Designing a minibinder for ribosomal protein uL23

The target was large ribosomal subunit protein uL23 from Candidatus Roizmanbacteria.

Target sequence: MTNIILKSPVVTEKATALAQKNVYAFIVSLLATKDQIRNAVESYYGVKVGSIRITIRKGKVQRVGKRMVPKLVANKKIAYITVTKGSISLFPKA

Starting binder: GGGYYLGDVPVDEIVKHLKSYKARFAFYMIMYVVKQIKKVSLMRRWIRNILKNLSKKDLDKLEELLKKHFGDDPKIKLVLEEIRKAKQ

Co-folded model of the target and the binder:
């Protein structure tokens, strides 16, 4: 599988509110560096990135469905990307 | 490792047919949004925004693969509607 840097937006109301302040939250590859994330965002959206802050959310085994079948939830690397020129229109406005 | 939409989905078979980075990224975003967002009207807004950055060739290929692998899924039917609109 070809390595992909940006996986998906964080689709929470909190992340959508941050987008109004030009801070965009993305789930990224666990192996992605800040430089790789910057290049991917700038290339894909044509914006200028100022800073990137990284958080890793630890995965856990959780119950799934009425049968309580265990399911491993993978770790998530979340990048909070501050854009200084342009904007990312991916996130819905209020 | 797993993702936000991994499970029984044949991700490798789908991704190998998506040559452009934009199409691959859009596919992952679509699958995540469909899985995570319960309110249909909000889901459709995210989908429309995802599709804006795609060429007609990318939209055609995504439509083909989503229909082939997920054509019976009610939420994916709505995604297919948005793709058709985006190609207009």
């Amino acid at each position: 599988m070809t390595n992909i840097i940006l996986k998906s937006p964080v689709v929470t109301e909190k992340a959508t509110a941050l987008a109004q302040k030009n801070v965009y939250a993305f789930i990224v590859s666990l192996l992605a560096t800040k430089d790789q994330i910057r290049n991917a965002v700038e290339s894909y959206y044509g914006v200028k990135v100022g800073s990137i802050r990284i958080t890793i959310r630890k995965g856990k085994v959780q119950r799934v469905g009425k049968r309580m079948v265990p399911k491993l939830v993978a770790n998530k690397k979340i990048a909070y990307i501050t854009v200084t020129k342009g904007s990312i229109s991916l996130f819905p406005k209020a | 490792g797993g993702g936000y939409y991994l499970g029984d989905v044949p991700v490798d078979e789908i991704v190998k047919h998506l040559k452009s980075y934009k199409a691959r990224f859009a596919f992952y975003m679509i699958m995540y949004v469909v899985k995570q967002i319960k309110k249909v009207s909000l889901m459709r807004r995210w989908i429309r925004n995802i599709l804006k950055n795609l060429s007609k060739k990318d939209l055609d290929k995504l439509e083909e693969l989503l229909k082939k692998h997920f054509g019976d899924d009610p939420k994916i039917k709505l995604v297919l509607e948005e793709i058709r609109k985006a190609k207009q």

All structures and outcomes here were computed, and none was confirmed by experiment.

Candidate 1. The starting binder received p.Ile37Val/p.Arg45Val. Its Ile37, in a loop, lay against target Val11, while Arg45, in helix 3, rested on target Pro92 and hydrogen-bonded to the backbone of Lys93. With these mutations, the starting design was predicted to be outperformed, and the candidate became the parent. The valines kept the contacts with Val11 and Pro92, and binder Leu42 also reached Pro92, although the bond to Lys93 disappeared. A compact nonpolar side chain may suit the proline ring, but neither mutation was tested alone.

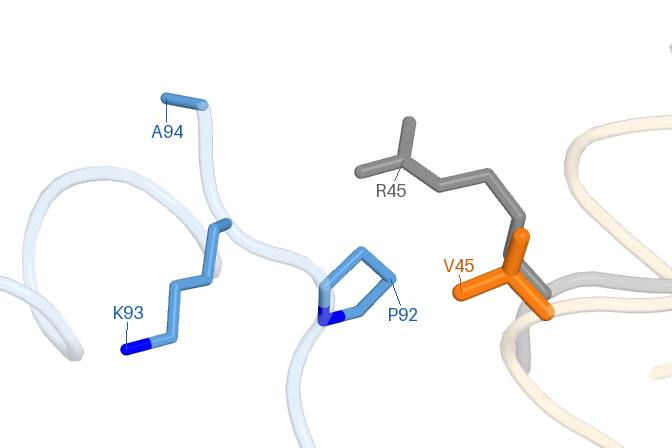
The binder's p.Arg45Val beside target Pro92, Lys93 and Ala94, with the old side chain in gray, the new one in orange and target residues in blue. These views use one predicted model apiece and draw its polar contacts as dashes; the discussion ignores those that don't recur across predictions.

Candidate 2. In p.Gly2His/p.Phe25Thr/p.Leu42Phe, binder Gly2 had no lasting target contact and Leu42 touched Pro92. Phe25, in helix 2, nestled among target Leu6, Lys7, Phe26, Tyr44 and Tyr45. The modelled comparison with the parent came out worse. Thr25 retained only Tyr44, Phe42 merely grazed Val11 and Pro92, and His2 stayed clear of the target. Threonine was probably too small to cover the patch that the ring had occupied.

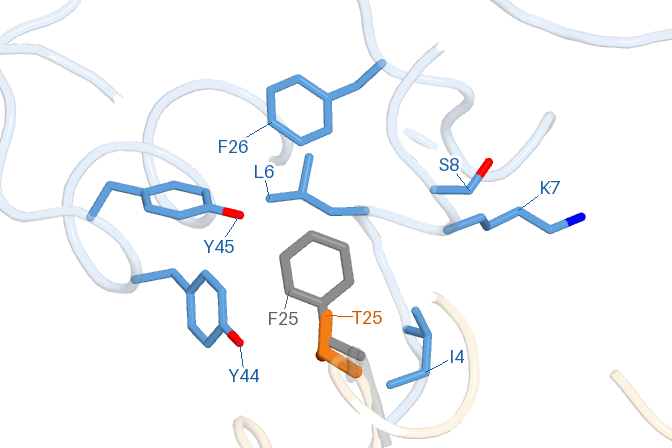
The binder's p.Phe25Thr, shown with target Leu6, Lys7, Phe26, Tyr44 and Tyr45.

Candidate 3. The pair p.Leu6Tyr/p.Phe25Met changed the same ring, along with the binder's own Leu6, a loop residue without steady target contact. The binder's predicted hold loosened. Met25 touched only Tyr44, Tyr6 found no partner, and binder Asn53 lost its grip on Tyr44. Being hydrophobic was apparently not enough in this pose, where a flexible chain covered less than the flat ring had.

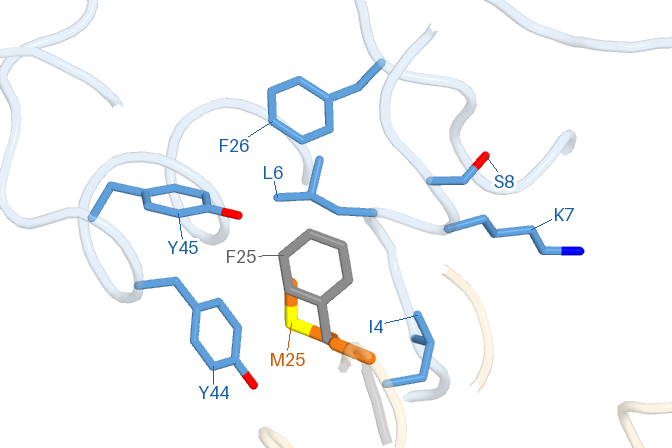
The binder's p.Phe25Met among target Leu6, Lys7, Phe26, Tyr44 and Tyr45.

Candidate 4. Next came p.Leu6Pro/p.Tyr21Lys/p.Trp46Arg. Binder Leu6 was off the interface, Tyr21 in helix 2 leaned on target Ile4 and Tyr44, and Trp46 in helix 3 spanned target Pro9, Val11, Leu90, Phe91 and Pro92. The parent was predicted to remain by far the better binder. No reliable bound structure emerged, so there were no new contacts to read. Putting a charge in the nonpolar site around Trp46 was a plausible cause, though losing Tyr21 could also have mattered.

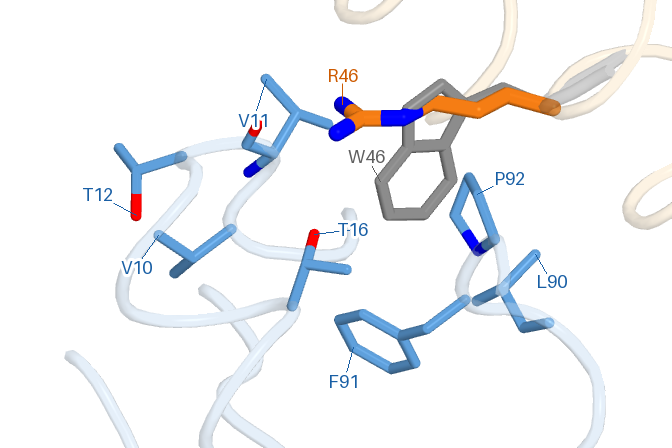
The binder's p.Trp46Arg laid onto the parent's pose, near target Val11, Leu90, Phe91 and Pro92.

Candidate 5. The mutations p.Leu42Glu/p.Trp46Arg replaced two helix 3 residues, the leucine on target Pro92 and the tryptophan between target Pro9 and Phe91. Set against the parent, predicted binding was far worse. The complex again could not be modelled with confidence. Both new side chains were charged, and burying either against this greasy surface would probably mean shedding water with little in return.

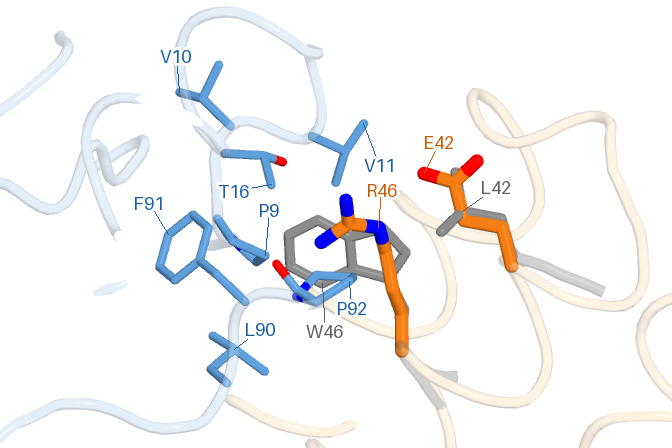
The binder's p.Leu42Glu/p.Trp46Arg overlaid on the parent's pose, with target Pro9, Val11, Leu90, Phe91 and Pro92.

Candidate 6. With p.Phe25Trp/p.Leu42Ala, the binder's ring beside target Phe26, Tyr44 and Tyr45 grew, while its leucine on Pro92 shrank. The modelled hold loosened sharply. Trp25 kept all of the phenylalanine's partners and added a hydrogen bond to the backbone of target Leu6. However, Ala42 no longer reached the target, and binder Tyr21 came off Tyr44. Those losses may have contributed, but the contacts did not fully explain so large a drop.

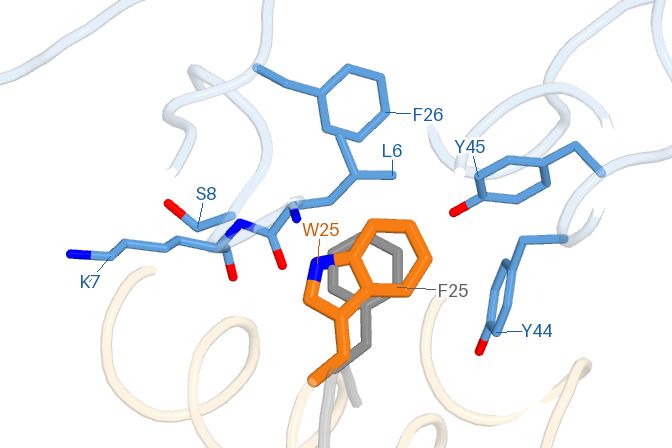
The binder's p.Phe25Trp beside target Leu6, Lys7, Phe26, Tyr44 and Tyr45.

Candidate 7. Before p.Val33Trp/p.Asn53Ile, binder Val33 in helix 2 just brushed target Val11, and Asn53, in a loop, lay against target Tyr44 and hydrogen-bonded to its backbone. The prediction left the parent much the stronger binder. The candidate had no dependable placement on the target. An isoleucine side chain cannot make the asparagine's bond, and tryptophan may have been a poor fit in a space shaped around valine.

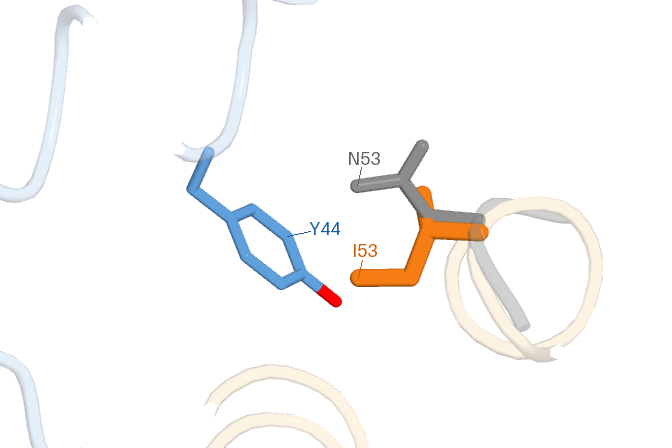
The binder's p.Asn53Ile superimposed on the parent's pose, next to target Tyr44.

Candidate 8. The combination p.Phe25Asn/p.Asn53Trp altered two binder residues that touched target Tyr44, one with a broadly packed ring and the other with a backbone-binding amide. The computed result was worse than the parent's. Asn25 bonded to the backbone of target Leu6 but packed only against Tyr44, while Trp53 moved to Tyr45 and lost the asparagine's bond. The new polar contact seemingly could not repay what both positions gave up.

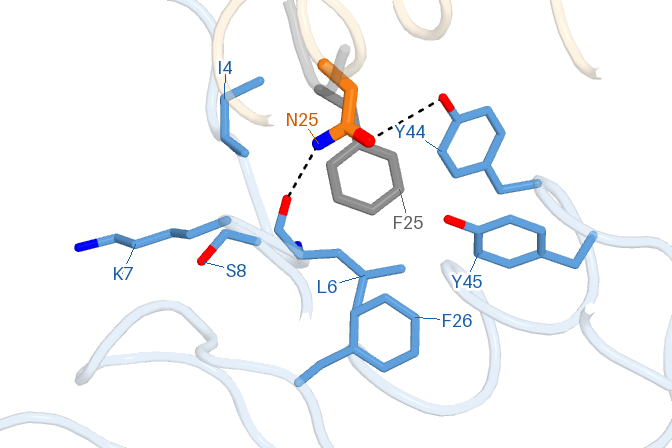
The binder's p.Phe25Asn with target Leu6, Lys7, Phe26, Tyr44 and Tyr45.

Candidate 9. In p.Gly1Thr/p.Trp46Leu/p.Ile50Tyr, binder Gly1 had no steady partner, Trp46 covered the target's nonpolar patch around Pro9 and Phe91, and Ile50 in helix 3 skimmed target Leu90. The expected hold weakened greatly, and no convincing complex formed in the model. Leucine preserved the nonpolar character of position 46, which suggested that size mattered too, although Tyr50 may have caused crowding of its own.

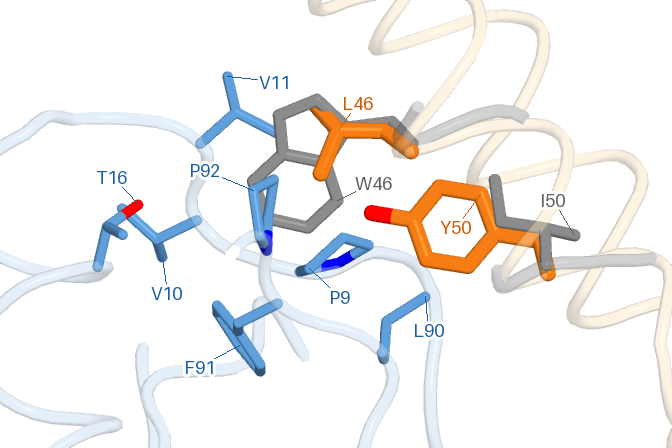
The binder's p.Trp46Leu/p.Ile50Tyr placed on the parent's pose, with target Pro9, Val11, Leu90, Phe91 and Pro92.

Candidate 10. The pair p.Gly2Trp/p.Val33Asn changed binder Gly2, which had no regular target contact, and Val33, which lightly touched target Val11. The parent was predicted to stay well ahead, by a large margin. The candidate's pose was too uncertain to interpret, and such sparse original contacts did not explain the result. Val33 might have supported the binder's own fold, since both replacements came with large losses, but neither was isolated.

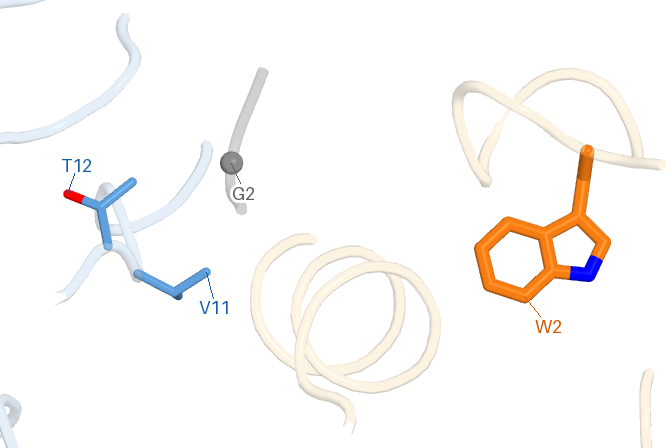
The binder's p.Gly2Trp laid onto the parent's pose, with target Val11 and Thr12.

Candidate 11. Three side chains were shortened in p.Leu6Ala/p.Arg24Lys/p.Met29Ala. Binder Leu6 was away from the target. In helix 2, Arg24 touched target Ile4 and bonded to the backbone of Thr2, while Met29 lay on target Pro9 and Leu90. Predicted binding was about equivalent, and the parent was kept. Lys24 held on to Ile4 without the bond, and Ala29 touched target Ser8. Binder Phe25 left Tyr45 and picked up Ser8, Pro9 and Leu90, perhaps compensating for the missing methionine.

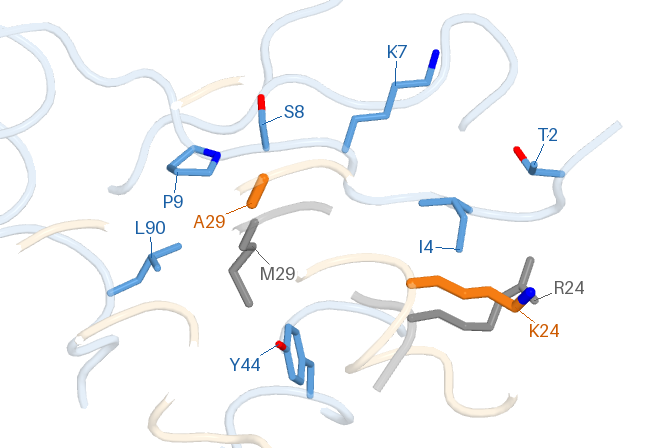
The binder's p.Arg24Lys/p.Met29Ala with target Thr2, Ile4, Ser8, Pro9 and Leu90.

Candidate 12. Then came p.Gly3Trp/p.Lys22Ile/p.Asn49Ile. Binder Gly3 had no steady contact, Lys22 in helix 2 rested on target Tyr44, and Asn49 in helix 3 touched target Leu90 and hydrogen-bonded to the backbones of Ser89 and Leu90. The predicted hold became far looser, with no trustworthy pose. Exposed backbone needs polar partners, so losing the asparagine's amide was a reasonable suspect, though the other mutations could have shared the blame.

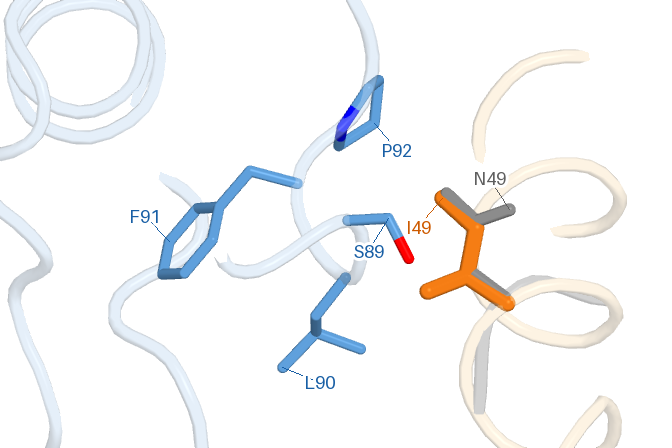
The binder's p.Asn49Ile overlaid on the parent's pose, beside target Ser89, Leu90, Phe91 and Pro92.

Candidate 13. In p.Leu6Pro/p.Tyr28Gln, binder Leu6 was off the interface, and Tyr28 in helix 2 lay against target Ile4 and Lys7. The candidate was predicted to outperform the parent and took its place. Gln28 only brushed target Leu6 and Lys7, Pro6 made no steady contact, and binder Phe25 lost target Phe26. The contacts offered no explanation for the gain. They did suggest that the ring at 28 was dispensable, and that Pro6 alone was unlikely to have sunk candidate 4.

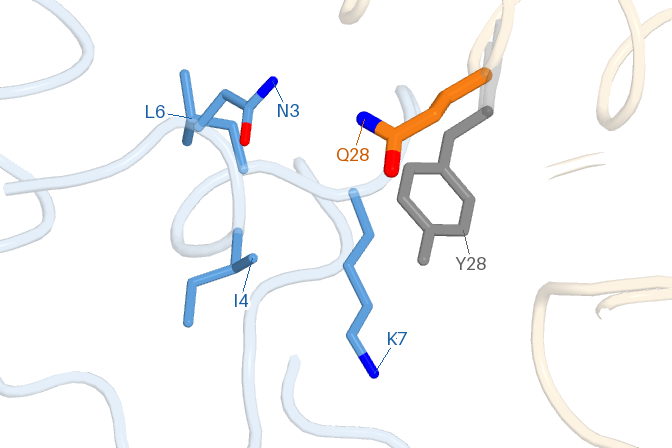
The binder's p.Tyr28Gln near target Asn3, Ile4, Leu6 and Lys7.

Candidate 14. The new parent received p.Phe25Arg/p.Lys57Glu. Its Phe25 touched target Leu6, Tyr44 and Tyr45, while Lys57 in helix 4 had no lasting target contact. The modelled comparison came out far worse. Arg25 packed against Leu6 and Tyr44 and hydrogen-bonded to Tyr45 and the Leu6 backbone, and Glu57 stayed off the target. In this setting the bonds may not have offset the cost of tucking a charge into the ring's site, though the charge reversal at 57 could also have counted.

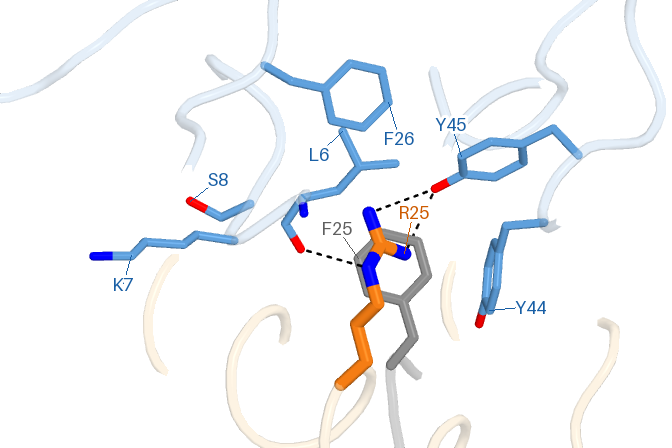
The binder's p.Phe25Arg among target Leu6, Tyr44 and Tyr45.

Candidate 15. The mutations p.Gly2Met/p.Phe25Arg/p.Met29Tyr replaced the binder's noncontacting Gly2, its ring on target Leu6, Tyr44 and Tyr45, and its methionine on target Pro9 and Leu90. The computed hold slackened greatly. The binder shifted, with Tyr29 keeping the methionine's partners and Met2 finding none. Arg25 now hardly reached Tyr44, and binder Lys22 lost it, so weak attachment to this tyrosine was a likely cause.

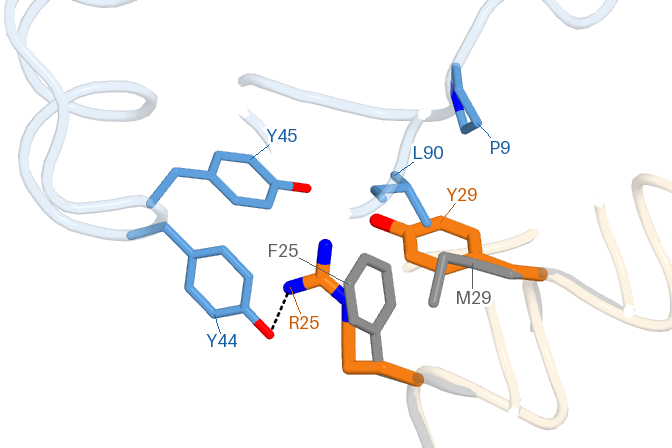
The binder's p.Phe25Arg/p.Met29Tyr with target Pro9, Tyr44, Tyr45 and Leu90, the old binder laid onto the new pose.

Candidate 16. In p.Phe25Gln/p.Trp46Val/p.Ile50Met, binder Phe25 touched target Leu6, Tyr44 and Tyr45, Trp46 covered the patch around target Pro9 and Phe91, and Ile50 lay on target Leu90. The parent was predicted to remain far superior. Gln25 bonded to the Leu6 backbone but lost Tyr45, and Met50 reached Pro9 and made a backbone hydrogen bond to Tyr44. Val46 only grazed Pro9, Val11 and Leu90, and binder Asn49 lost its bond to Leu90. Scattered new contacts probably could not replace the tryptophan's broad surface.

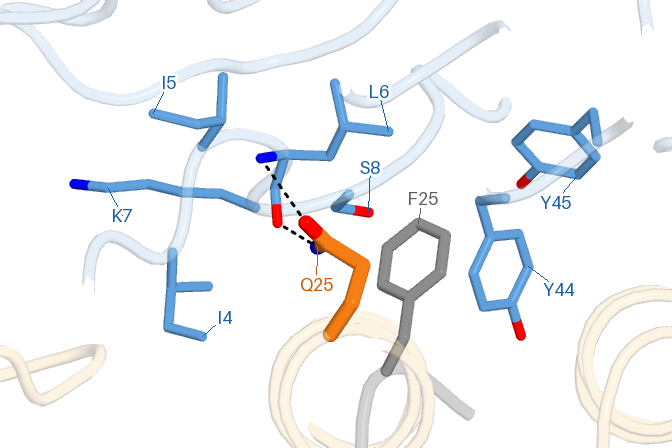
The binder's p.Phe25Gln with target Leu6, Lys7, Tyr44 and Tyr45.

Candidate 17. The set p.Phe25Arg/p.Met29Tyr/p.Ile50Leu changed the binder's ring on target Leu6, Tyr44 and Tyr45, its methionine on Pro9 and Leu90, and its isoleucine on Leu90. Predicted binding came out better, and this became the parent. In a shifted pose, Tyr29 covered Pro9 and Leu90, while Leu50 only skimmed Leu90. Arg25 packed against target Tyr44 and hydrogen-bonded to it, binder Tyr21 bonded to it too, and binder Tyr32 bonded to target Ser8 and the Pro9 backbone. Arginine apparently paid off only with this network. Candidate 15 differed just at positions 2 and 50, so keeping Gly2, gaining Leu50 or both seemed to enable it.

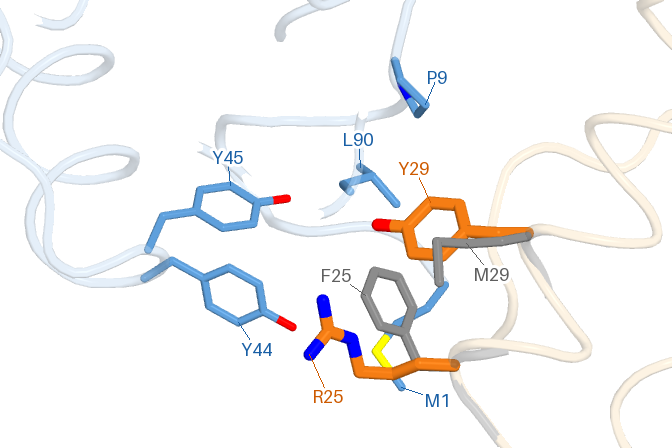
The binder's p.Phe25Arg/p.Met29Tyr beside target Pro9, Tyr44, Tyr45 and Leu90, with the old binder superimposed on the new pose.

Candidate 18. The pair p.Tyr21Phe/p.Arg25Ala changed two binder residues that hydrogen-bonded to target Tyr44, with the arginine also lying against it. The predicted hold loosened drastically, and no credible bound pose remained. Phenylalanine lacks the hydroxyl, and alanine lacks both the arginine's reach and its polar tip. This supported a role for the attachment to Tyr44, without showing which residue mattered more.

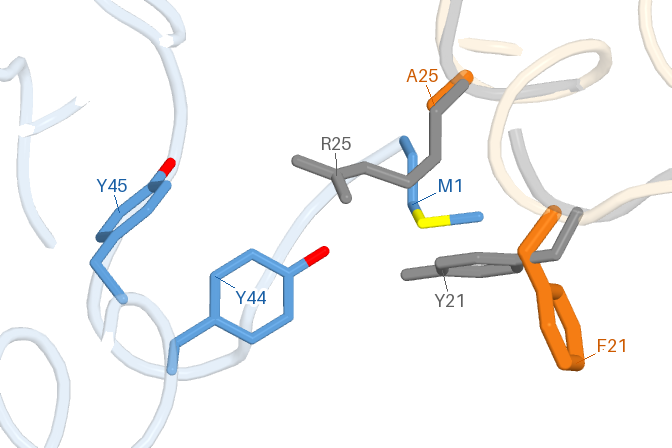
The binder's p.Tyr21Phe/p.Arg25Ala laid onto the parent's pose, near target Met1, Tyr44 and Tyr45.

Candidate 17 was the best design overall, with a confidently modelled interface and far better predicted binding than the start. It carried p.Leu6Pro/p.Phe25Arg/p.Tyr28Gln/p.Met29Tyr/p.Ile37Val/p.Arg45Val/p.Ile50Leu.

Final binder: GGGYYPGDVPVDEIVKHLKSYKARRAFQYIMYVVKQVKKVSLMRVWIRNLLKNLSKKDLDKLEELLKKHFGDDPKIKLVLEEIRKAKQ

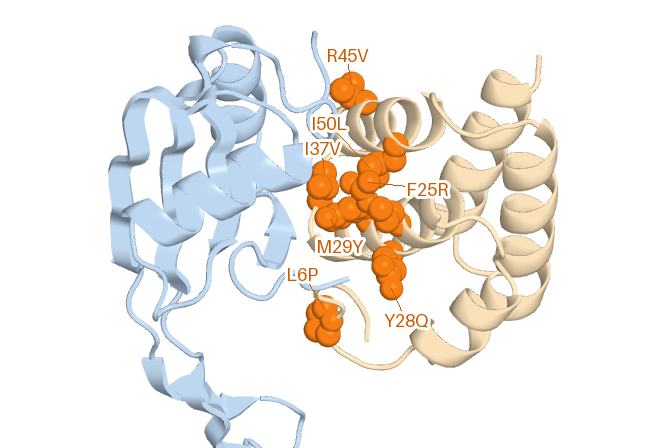
The whole final complex, with the target in pale blue, the binder in pale orange and side chains that differ from the start as orange spheres.

For this target, the predictions favored a large aromatic anchor, binder Trp46, on the nonpolar patch of Pro9, Val11, Leu90, Phe91 and Pro92. Around it, binder Tyr29 covered Pro9 and Leu90, and compact valines at 37 and 45 met Val11 and Pro92. Binder Leu42 lay against target Thr12, Glu13 and Thr16.

At the edges, they favored well-placed polar groups: binder Asn49 on the backbone of target Ser89 and Leu90, Tyr32 on Ser8 and the Pro9 backbone, and Lys39 in a salt bridge with Glu13. Near target Tyr44, binder position 25 did best as phenylalanine in the original pose, or as arginine in the shifted one, where it and Tyr21 both bonded to that tyrosine.

The predictions argued against shrinking or charging position 46, removing the polar groups at 21 or 49, replacing Val33, or swapping the ring at 25 for a hydrogen bond without supporting changes nearby. Because every candidate combined mutations, these preferences remain inferences.